# Nanobody design review: (S)-ureidoglycine aminohydrolase cupin domain

The target is the (S)-ureidoglycine aminohydrolase cupin domain-containing protein from Oceanospirillales.

Target sequence: MSSTKIIDFKKSTVSPAVSVVDAERRISGAPEQSLQNIYAAESQKLLSGTWSSEIGKWSVDYSHRHEFCYLVHGHIVLTDEDGEESTFKAGDAFVIPVGFKGSWEVIEPVTKYYVIYNTP

Starting nanobody, numbered sequentially along the chain: EVQLVESGGGLVQAGGSLRLSCVASGISSLSGLMAWYRQPPGNERDWVATILGDSTNYADSVKGRFTVSRDNAKNTLYLQMNSLEPEDTATYYCWDFDRDIWGQGTLVTVSS

In silico complex, binder last:
């Protein structure tokens, strides 16, 4: 390849991988999730793709990455360690900075575009 | 709390083989996106291999020599390393995408 090409998510051939949130992290429901990790660069420090989840709630601990999220559709609530809630719906963008601990709650089935920067 | 623990590192002669293991504590599943990274002495951490579902991917430098696999019954991620070269000397880490956790690392030294 002699030149760098644009990566168009609509044209990706990456097959979605389906999983269910593991029982140790579940707070409610057993949401099925789907991941297409479409782009990786910088020795896999930079990751980007699509992710979806069914309705449910689970705990998270993001000690080693920053994540940009844009919601394509759906409705979620993120709750931090102090109990402060942040609500996002389709069309909203946000960043989950490294160090965030709390929970993700999916109120309506969600799809997001993400960019992750790993900071091990 | 879930922890990842790597093991199986050690000193090996060039041309030799090692199998690294990564185990999750508790009853946690390793069914999501998992990866192996390595950090050569004095250098940044480099990607080695990724497993997601049935798909595996490898860095060009290890393709054909290393194989990543998973044993769901043992909740264990493996890295089979064959035809080792001195350039493979590094601390090897496993990473869990969904949980955003890294292991403590296991040292592999390949002598000429």
């Amino acid at each position: 390849m002699s030149s760098t090409k644009i990566i168009d998510f609509k044209k990706s051939t990456v097959s979605p991988a389906v999983s269910v949130v593991d029982a140790e992290r579940r707070i409610s429901g057993a949401p099925e999730q789907s991941l297409q990790n479409i782009y990786a660069a910088e020795s896999q420090k930079l990751l980007s793709g699509t992710w979806s989840s069914e309705i449910g709630k689970w705990s998270v601990d993001y000690s080693h990455r920053h994540e940009f999220c844009y919601l394509v559709h759906g409705h979620i609530v993120l709750t931090d360690e102090d109990g402060e809630e942040s609500t996002f719906k389709a069309g909203d963008a946000f960043v989950i900075p490294v160090g965030f601990k709390g929970s993700w709650e999916v109120i309506e089935p969600v799809t997001k575009y993400y960019v992750i920067y790993n900071t091990p | 709390e879930v922890q990842l623990v790597e093991s199986g590192g050690g000193l090996v002669q060039a041309g030799g083989s090692l199998r690294l293991s990564c185990v999750a504590s508790g009853i946690s599943s390793l069914s999501g996106l998992m990866a192996w990274y390595r950090q050569p002495p004095g250098n940044e951490r480099d990607w080695v291999a990724t497993i997601l579902g049935d798909s595996t991917n490898y860095a060009d430098s290890v393709k054909g020599r290393f194989t990543v696999s998973r044993d769901n019954a043992k909740n264990t991620l493996y890295l089979q390393m064959n035809s080792l070269e001195p350039e493979d000397t590094a601390t090897y880490y496993c990473w869990d995408f969904d949980r955003d956790i890294w292991g403590q690392g296991t040292l592999v030294t390949v002598s000429s």

All structures and binding outcomes here are computed predictions, not measurements.

## CDR1 and its CDR3 neighbors

Round 1 makes the binder edits S28T and M34V. In CDR1, Ser28 grazes target Glu24, while Met34 has no stable contact. Put simply, the pair is predicted to make this binder stick about as tightly as before. Thr28 rests against target Asp22 and Val34 stays uninvolved, so the starting design remains the current lead.

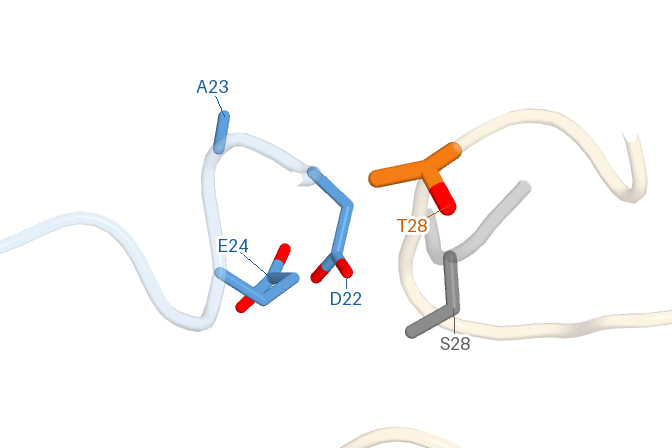
S28T near target Asp22, Ala23 and Glu24, with the old side chain gray, the new one orange and target residues blue. These views use one predicted model apiece and draw its polar contacts as dashes; the text follows the consensus of the predictions, so the two can differ.

Round 2 combines S28H, L33H, R99E and D100Q. Ser28 brushes target Glu24, and Leu33 packs against target Leu35 and Asn37. In CDR3, Arg99 forms a salt bridge with target Asp22, and Asp100 hydrogen-bonds to the target backbone from Ser63 to Arg65. With these edits, the binder's modelled hold loosens sharply. No reliable pose emerges, and the set is dropped. Placing a negative charge beside Asp22 is one plausible cause.

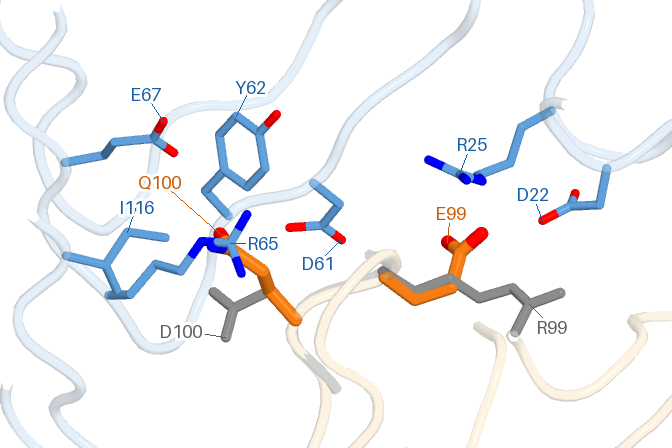
D100Q and R99E overlaid on the earlier pose, near target Asp22, Arg25, Asp61 and Arg65.

Round 3 introduces L33W and D98N. Leu33 lies on target Leu35 and Asn37, while Asp98 only skims target Ser19, Arg25 and Arg65. As a result of the pair, predicted affinity increases greatly, and this becomes the current lead. Trp33 keeps leucine's partners and also reaches target Leu47, whereas Asn98 remains peripheral. Binder Tyr37 shifts from target Gln44 to Pro120, and binder Leu52 from target Ala17 to Leu35. The broad indole probably covers this largely nonpolar strand surface better, although the edits are not separated.

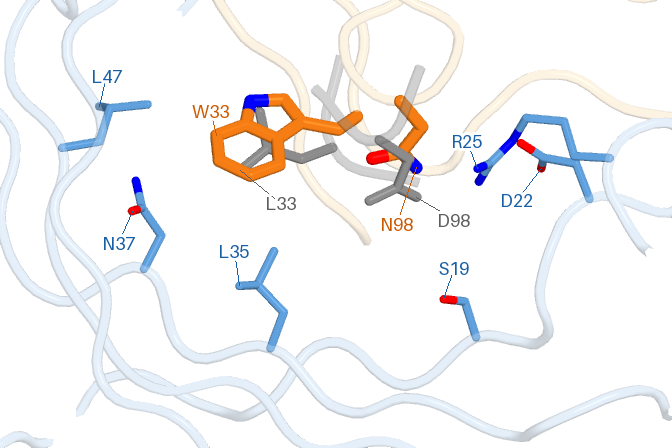
L33W and D98N with target Asp22, Arg25, Leu35, Asn37 and Leu47.

## The strand surface around target Leu35

Round 4 tries W33I, L52Q, W95E and F97I. Trp33 covers target Leu35, Asn37 and Leu47, and Leu52 in CDR2 shares Leu35. Trp95 meets target Asn118, while Phe97 lies against target Arg65 and Ile116. The variant is predicted to be far less able to bind and is discarded. It has no dependable pose, perhaps because so much aromatic packing surface disappears at once.

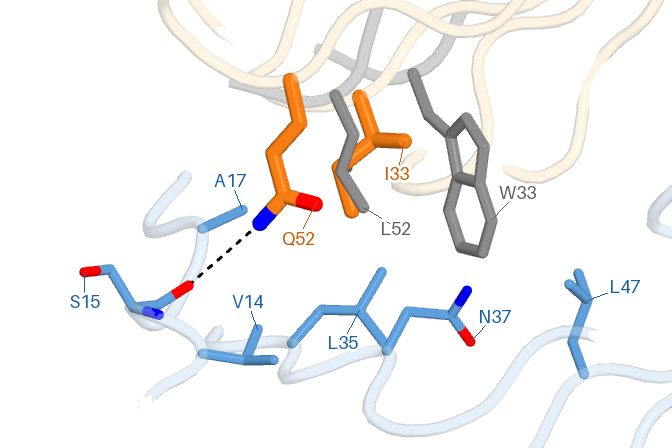
W33I and L52Q near target Ala17, Leu35, Asn37 and Leu47.

Round 5 brings G32F, W33L, G53N and D100E. Neither glycine has a lasting contact, Trp33 sits on its strand patch, and Asp100 hydrogen-bonds to target Ser63 and His64. Once these edits are introduced, the computed interaction weakens severely, and they are set aside. Without a trustworthy pose, the cause is unclear.

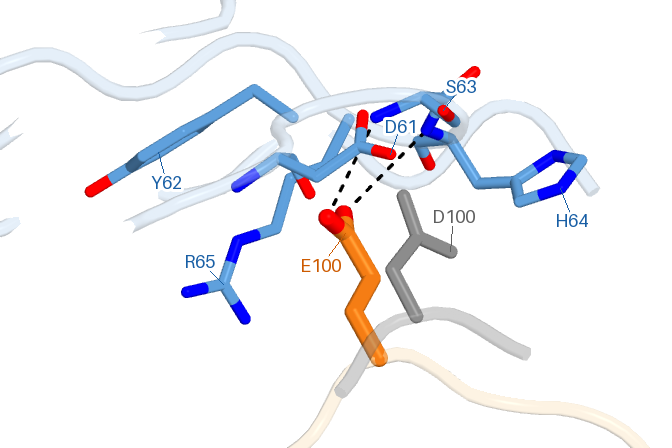
D100E beside the target stretch from Asp61 to Arg65.

Round 6 applies only G32F and W33L, replacing the noncontacting Gly32 and the tryptophan on target Leu35, Asn37 and Leu47. These substitutions greatly reduce predicted affinity and are not kept. Phe32 packs against target Ala17, Ser19 and Leu35, but Leu33 falls short of Leu47, which binder Trp95 touches instead. Binder Tyr37 returns to target Gln44. This partial reversal of round 3 suggests that Trp33 matters, though Phe32 may carry its own cost.

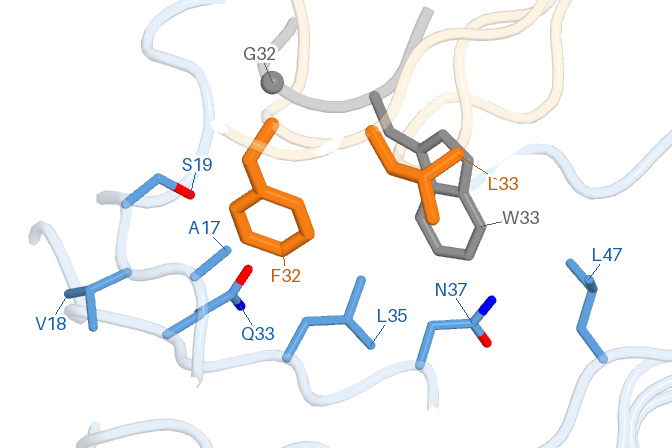
W33L and G32F with target Ala17, Ser19, Leu35, Asn37 and Leu47.

Round 7 exchanges aromatics through W33F and F97Y. Trp33 spans the same patch, and Phe97 contacts target Arg65 and Ile116, with a backbone hydrogen bond to Arg65. Put simply, the modelled binder sticks less tightly, so the current lead stands. Both new rings retain their partners, and Tyr97 adds target Leu35. However, binder Trp95 loses target Asn118, and binder Tyr37 again leaves target Pro120. Ring shape may influence how the whole binder seats.

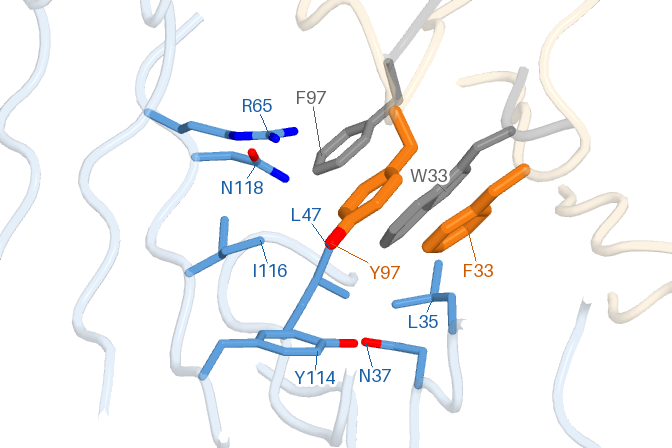
F97Y and W33F among target Leu35, Asn37, Leu47, Arg65 and Ile116.

## CDR3 and the target loop at Ser63 and His64

Round 8 makes the single edit D100Y. Asp100 hydrogen-bonds to the backbone of target Ser63 and His64 and to the His64 side chain, while lying near the like charge of target Asp61. With D100Y, the predicted hold loosens drastically, and the edit is rejected. No credible pose remains. A bulky ring probably cannot fit where a short polar group approaches the backbone.

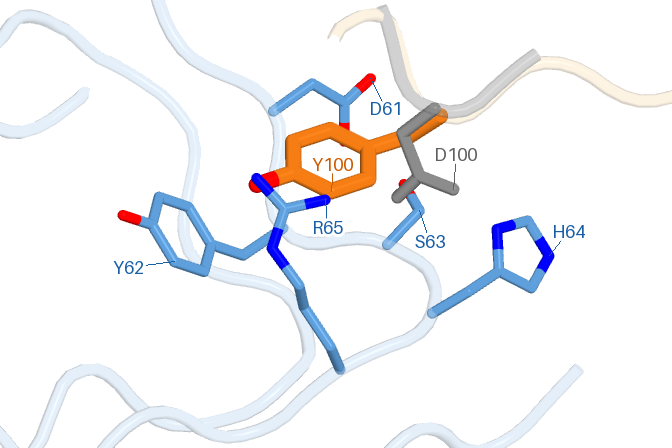
D100Y overlaid on the earlier pose, beside target Asp61 through Arg65.

Round 9 combines I27V, L52R, F97L and D100N. Ile27 grazes target Glu24, Leu52 meets target Leu35, Phe97 rests on target Arg65 and Ile116, and Asp100 engages the loop. As a result of these edits, computed affinity decreases steeply, and none is retained. The pose is uncertain, but a charge beside Leu35 or the missing ring at binder position 97 could be responsible.

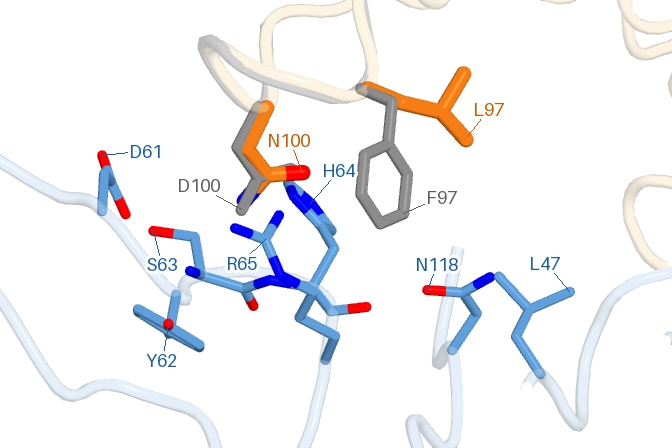
D100N and F97L overlaid on the earlier pose, near target Ser63, His64, Arg65 and Asn118.

Round 10 pairs F97D with D100S, changing the residues that face target Arg65 and Ile116 and the Ser63 loop, respectively. The variant is expected to be much less able to bind and is dropped. It yields no convincing pose. Aspartate could in principle pair with Arg65, but it lacks the flat nonpolar face that phenylalanine offers.

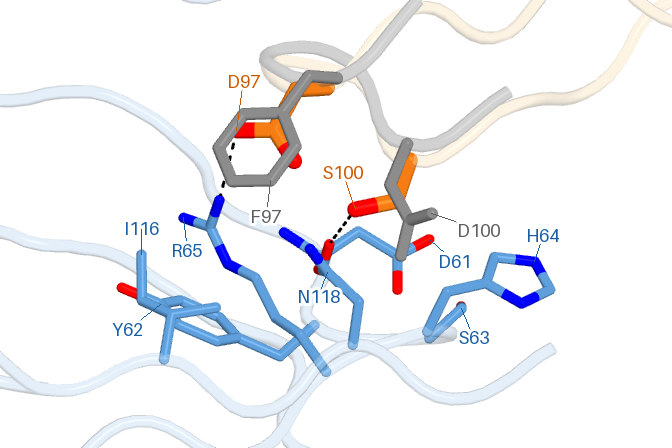
D100S and F97D near target Asp61, His64, Arg65 and Ile116.

Round 11 tests I27P and D100R. Ile27 lightly touches target Glu24, and Asp100 bonds to the loop near target Asp61. Once the pair is introduced, the modelled interaction weakens greatly, leaving the current lead in place. No pose is well supported. Arginine may be too long despite complementing Asp61, or proline may distort CDR1.

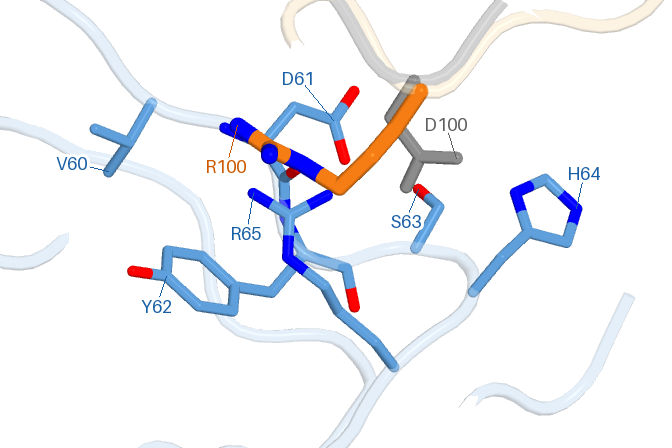
D100R overlaid on the earlier pose, beside target Val60 through Arg65.

Round 12 makes T50Q, L52Y, N98E and D100W. Thr50 skims target Gln44, and Asn98 skims target Asp22 and Arg25. Leu52 packs against target Leu35, and Asp100 holds the loop. The substitutions sharply reduce predicted affinity and are abandoned. The binder finds no settled pose, consistent with crowding at position 100 as in round 8, though the other edits may contribute.

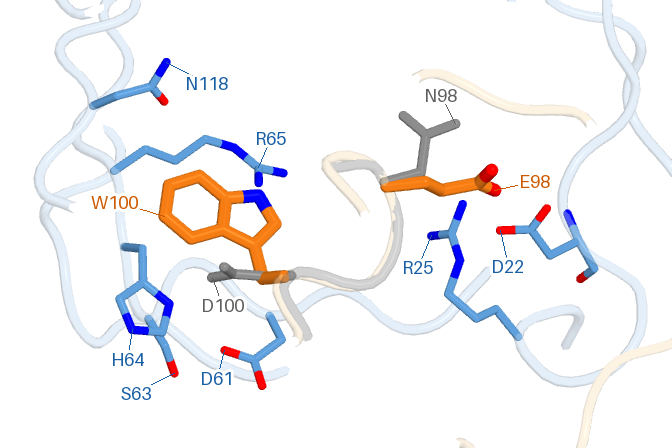
D100W and N98E overlaid on the earlier pose, near target Asp22, Arg25, Ser63 and His64.

## CDR1 and the target strand at Ala17

Round 13 combines S31D, G32F, W33L and F97L. Ser31 and Gly32 lack steady partners, while Trp33 covers the target's Leu35 patch and Phe97 meets target Arg65 and Ile116. Put simply, this binder is predicted to stick far less tightly, and it is discarded. No reliable pose forms. The set includes the unfavorable pair from round 6 and removes another ring.

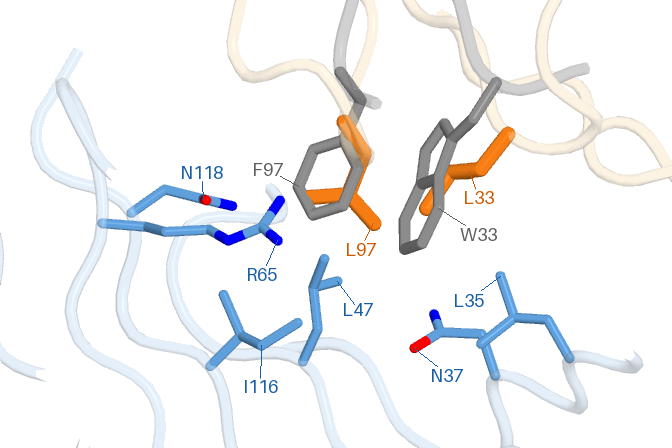
F97L and W33L near target Leu35, Leu47, Arg65 and Ile116.

Round 14 makes G32L alone, at a glycine with no stable target contact. With G32L, the computed hold tightens, and the variant becomes the current lead. Leu32 packs against target Ala17, apparently adding nonpolar contact while Trp33 stays in place. Phe32 also reaches Ala17 but is only tried alongside W33L, so the two side chains cannot be compared directly.

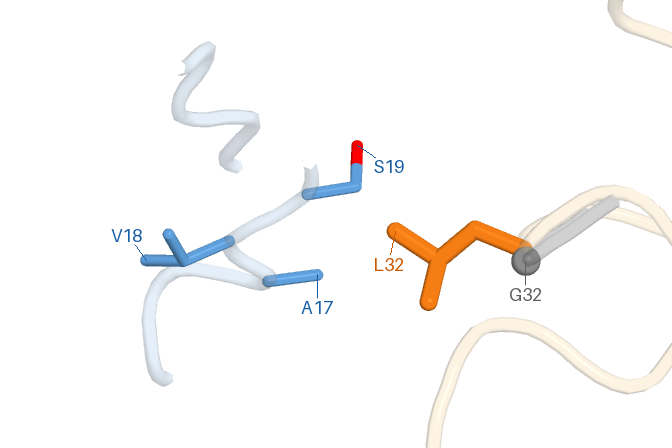
G32L beside target Ala17, Val18 and Ser19.

Round 15 revisits S28T, with Ser28 now making no consistent contact. As a result of the edit, predicted affinity roughly holds, and it is not adopted. Thr28 merely brushes target Ala23, and binder Leu32 adds target Ser19. As in round 1, an extra methyl group at this edge seems to matter little.

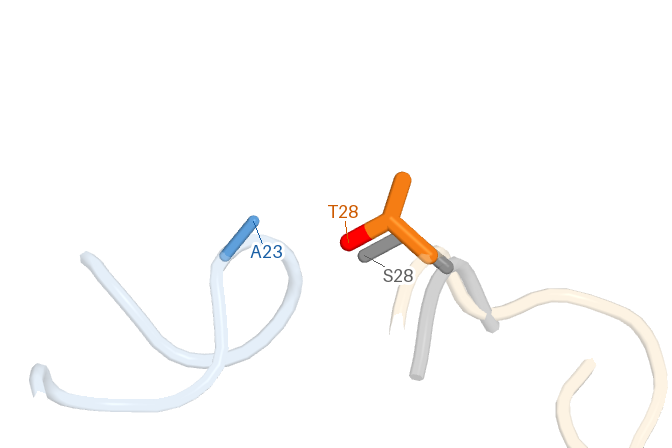
S28T beside target Ala23.

## The target's acidic residues and Arg65

Round 16 introduces R99K and D100N. Arg99 forms salt bridges with target Asp22 and Glu24, and Asp100 bonds to target Ser63 and His64. The variant is predicted to be about as able to bind, so the current lead is unchanged. Lys99 preserves the salt bridges and Asn100 still hydrogen-bonds to Ser63 and His64, although binder Phe97 loses its backbone bond to target Arg65. A negative charge at position 100 thus appears dispensable, pointing toward the other edits in round 9.

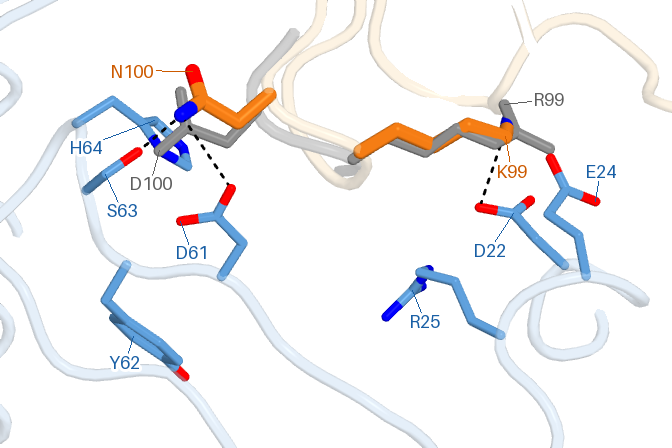
D100N and R99K with target Asp22, Glu24, Ser63 and His64.

Round 17 combines I27F, L32I, L52V and D100S. Ile27 grazes target Glu24, Leu32 touches target Ala17, Leu52 meets target Leu35, and Asp100 binds the loop near target Asp61. Once these edits are introduced, the modelled interaction strengthens, making this the current lead. Phe27 has no steady partner, Ile32 covers target Ala17 and Ser19, and Val52 keeps Leu35. Ser100 hydrogen-bonds to the backbone of Asp61, and binder Trp95 gains target Pro120. Relief of charge repulsion may help, but Asn100 also removes that charge without evident gain, and no edit is isolated. Serine's tolerance here implicates F97D in round 10.

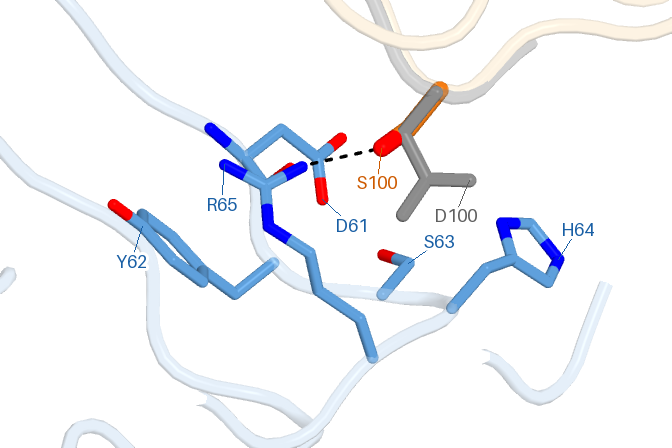
D100S beside target Asp61 through Arg65.

Round 18 tries T50S, F97R, N98K and R99Y. Thr50 brushes target Gln44, and Asn98 brushes target Asp22 and Arg25. Phe97 lies on target Arg65, while Arg99 pairs with target Asp22 and Glu24. The substitutions greatly reduce predicted affinity and are not kept. No dependable pose emerges, plausibly because Arg97 would face another positive charge and Tyr99 cannot form salt bridges.

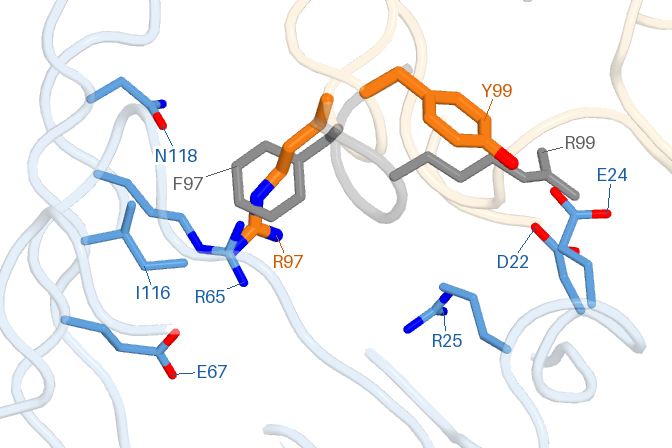
R99Y and F97R near target Asp22, Glu24, Arg25 and Arg65.

## The interface as a whole

The best design comes from round 17 and carries I27F, G32I, L33W, L52V, D98N and D100S. Its predicted binding is far better than the starting design's, and its interface is modelled with confidence.

Final sequence: EVQLVESGGGLVQAGGSLRLSCVASGFSSLSIWMAWYRQPPGNERDWVATIVGDSTNYADSVKGRFTVSRDNAKNTLYLQMNSLEPEDTATYYCWDFNRSIWGQGTLVTVSS

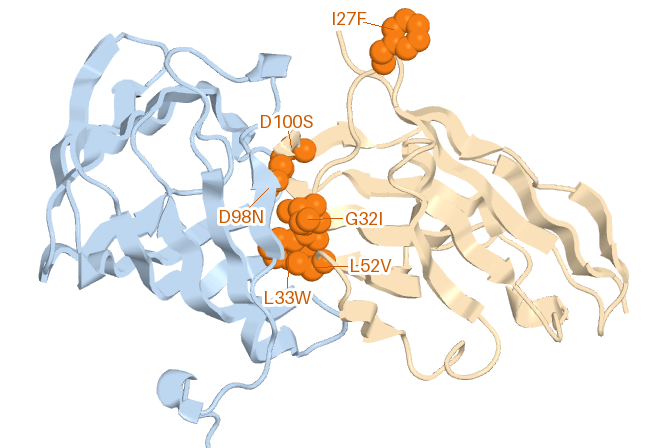
The final complex, with the target pale blue, the binder pale orange and side chains that differ from the start as orange spheres.

The predictions favor nonpolar coverage of the target's strands: tryptophan at binder position 33 over Leu35, Asn37 and Leu47, leucine or isoleucine at 32 against Ala17, and leucine or valine at 52 against Leu35. In CDR3, they favor phenylalanine at 97 against target Arg65, and arginine or lysine at 99 for target Asp22 and Glu24. Position 100 suits a short polar residue, namely serine, aspartate or asparagine, that can hydrogen-bond to the target between Asp61 and His64. Binder Tyr37, Trp95 and Trp102 complete the interface around target Pro120, with binder Trp47 on target Ser43 and Gln44.

The predictions argue against shrinking Trp33, replacing Phe97, removing the positive charge at 99, or putting a long or bulky residue at 100. Of these warnings, only the one against bulk at 100 rests on a single edit; the others are inferred from combinations.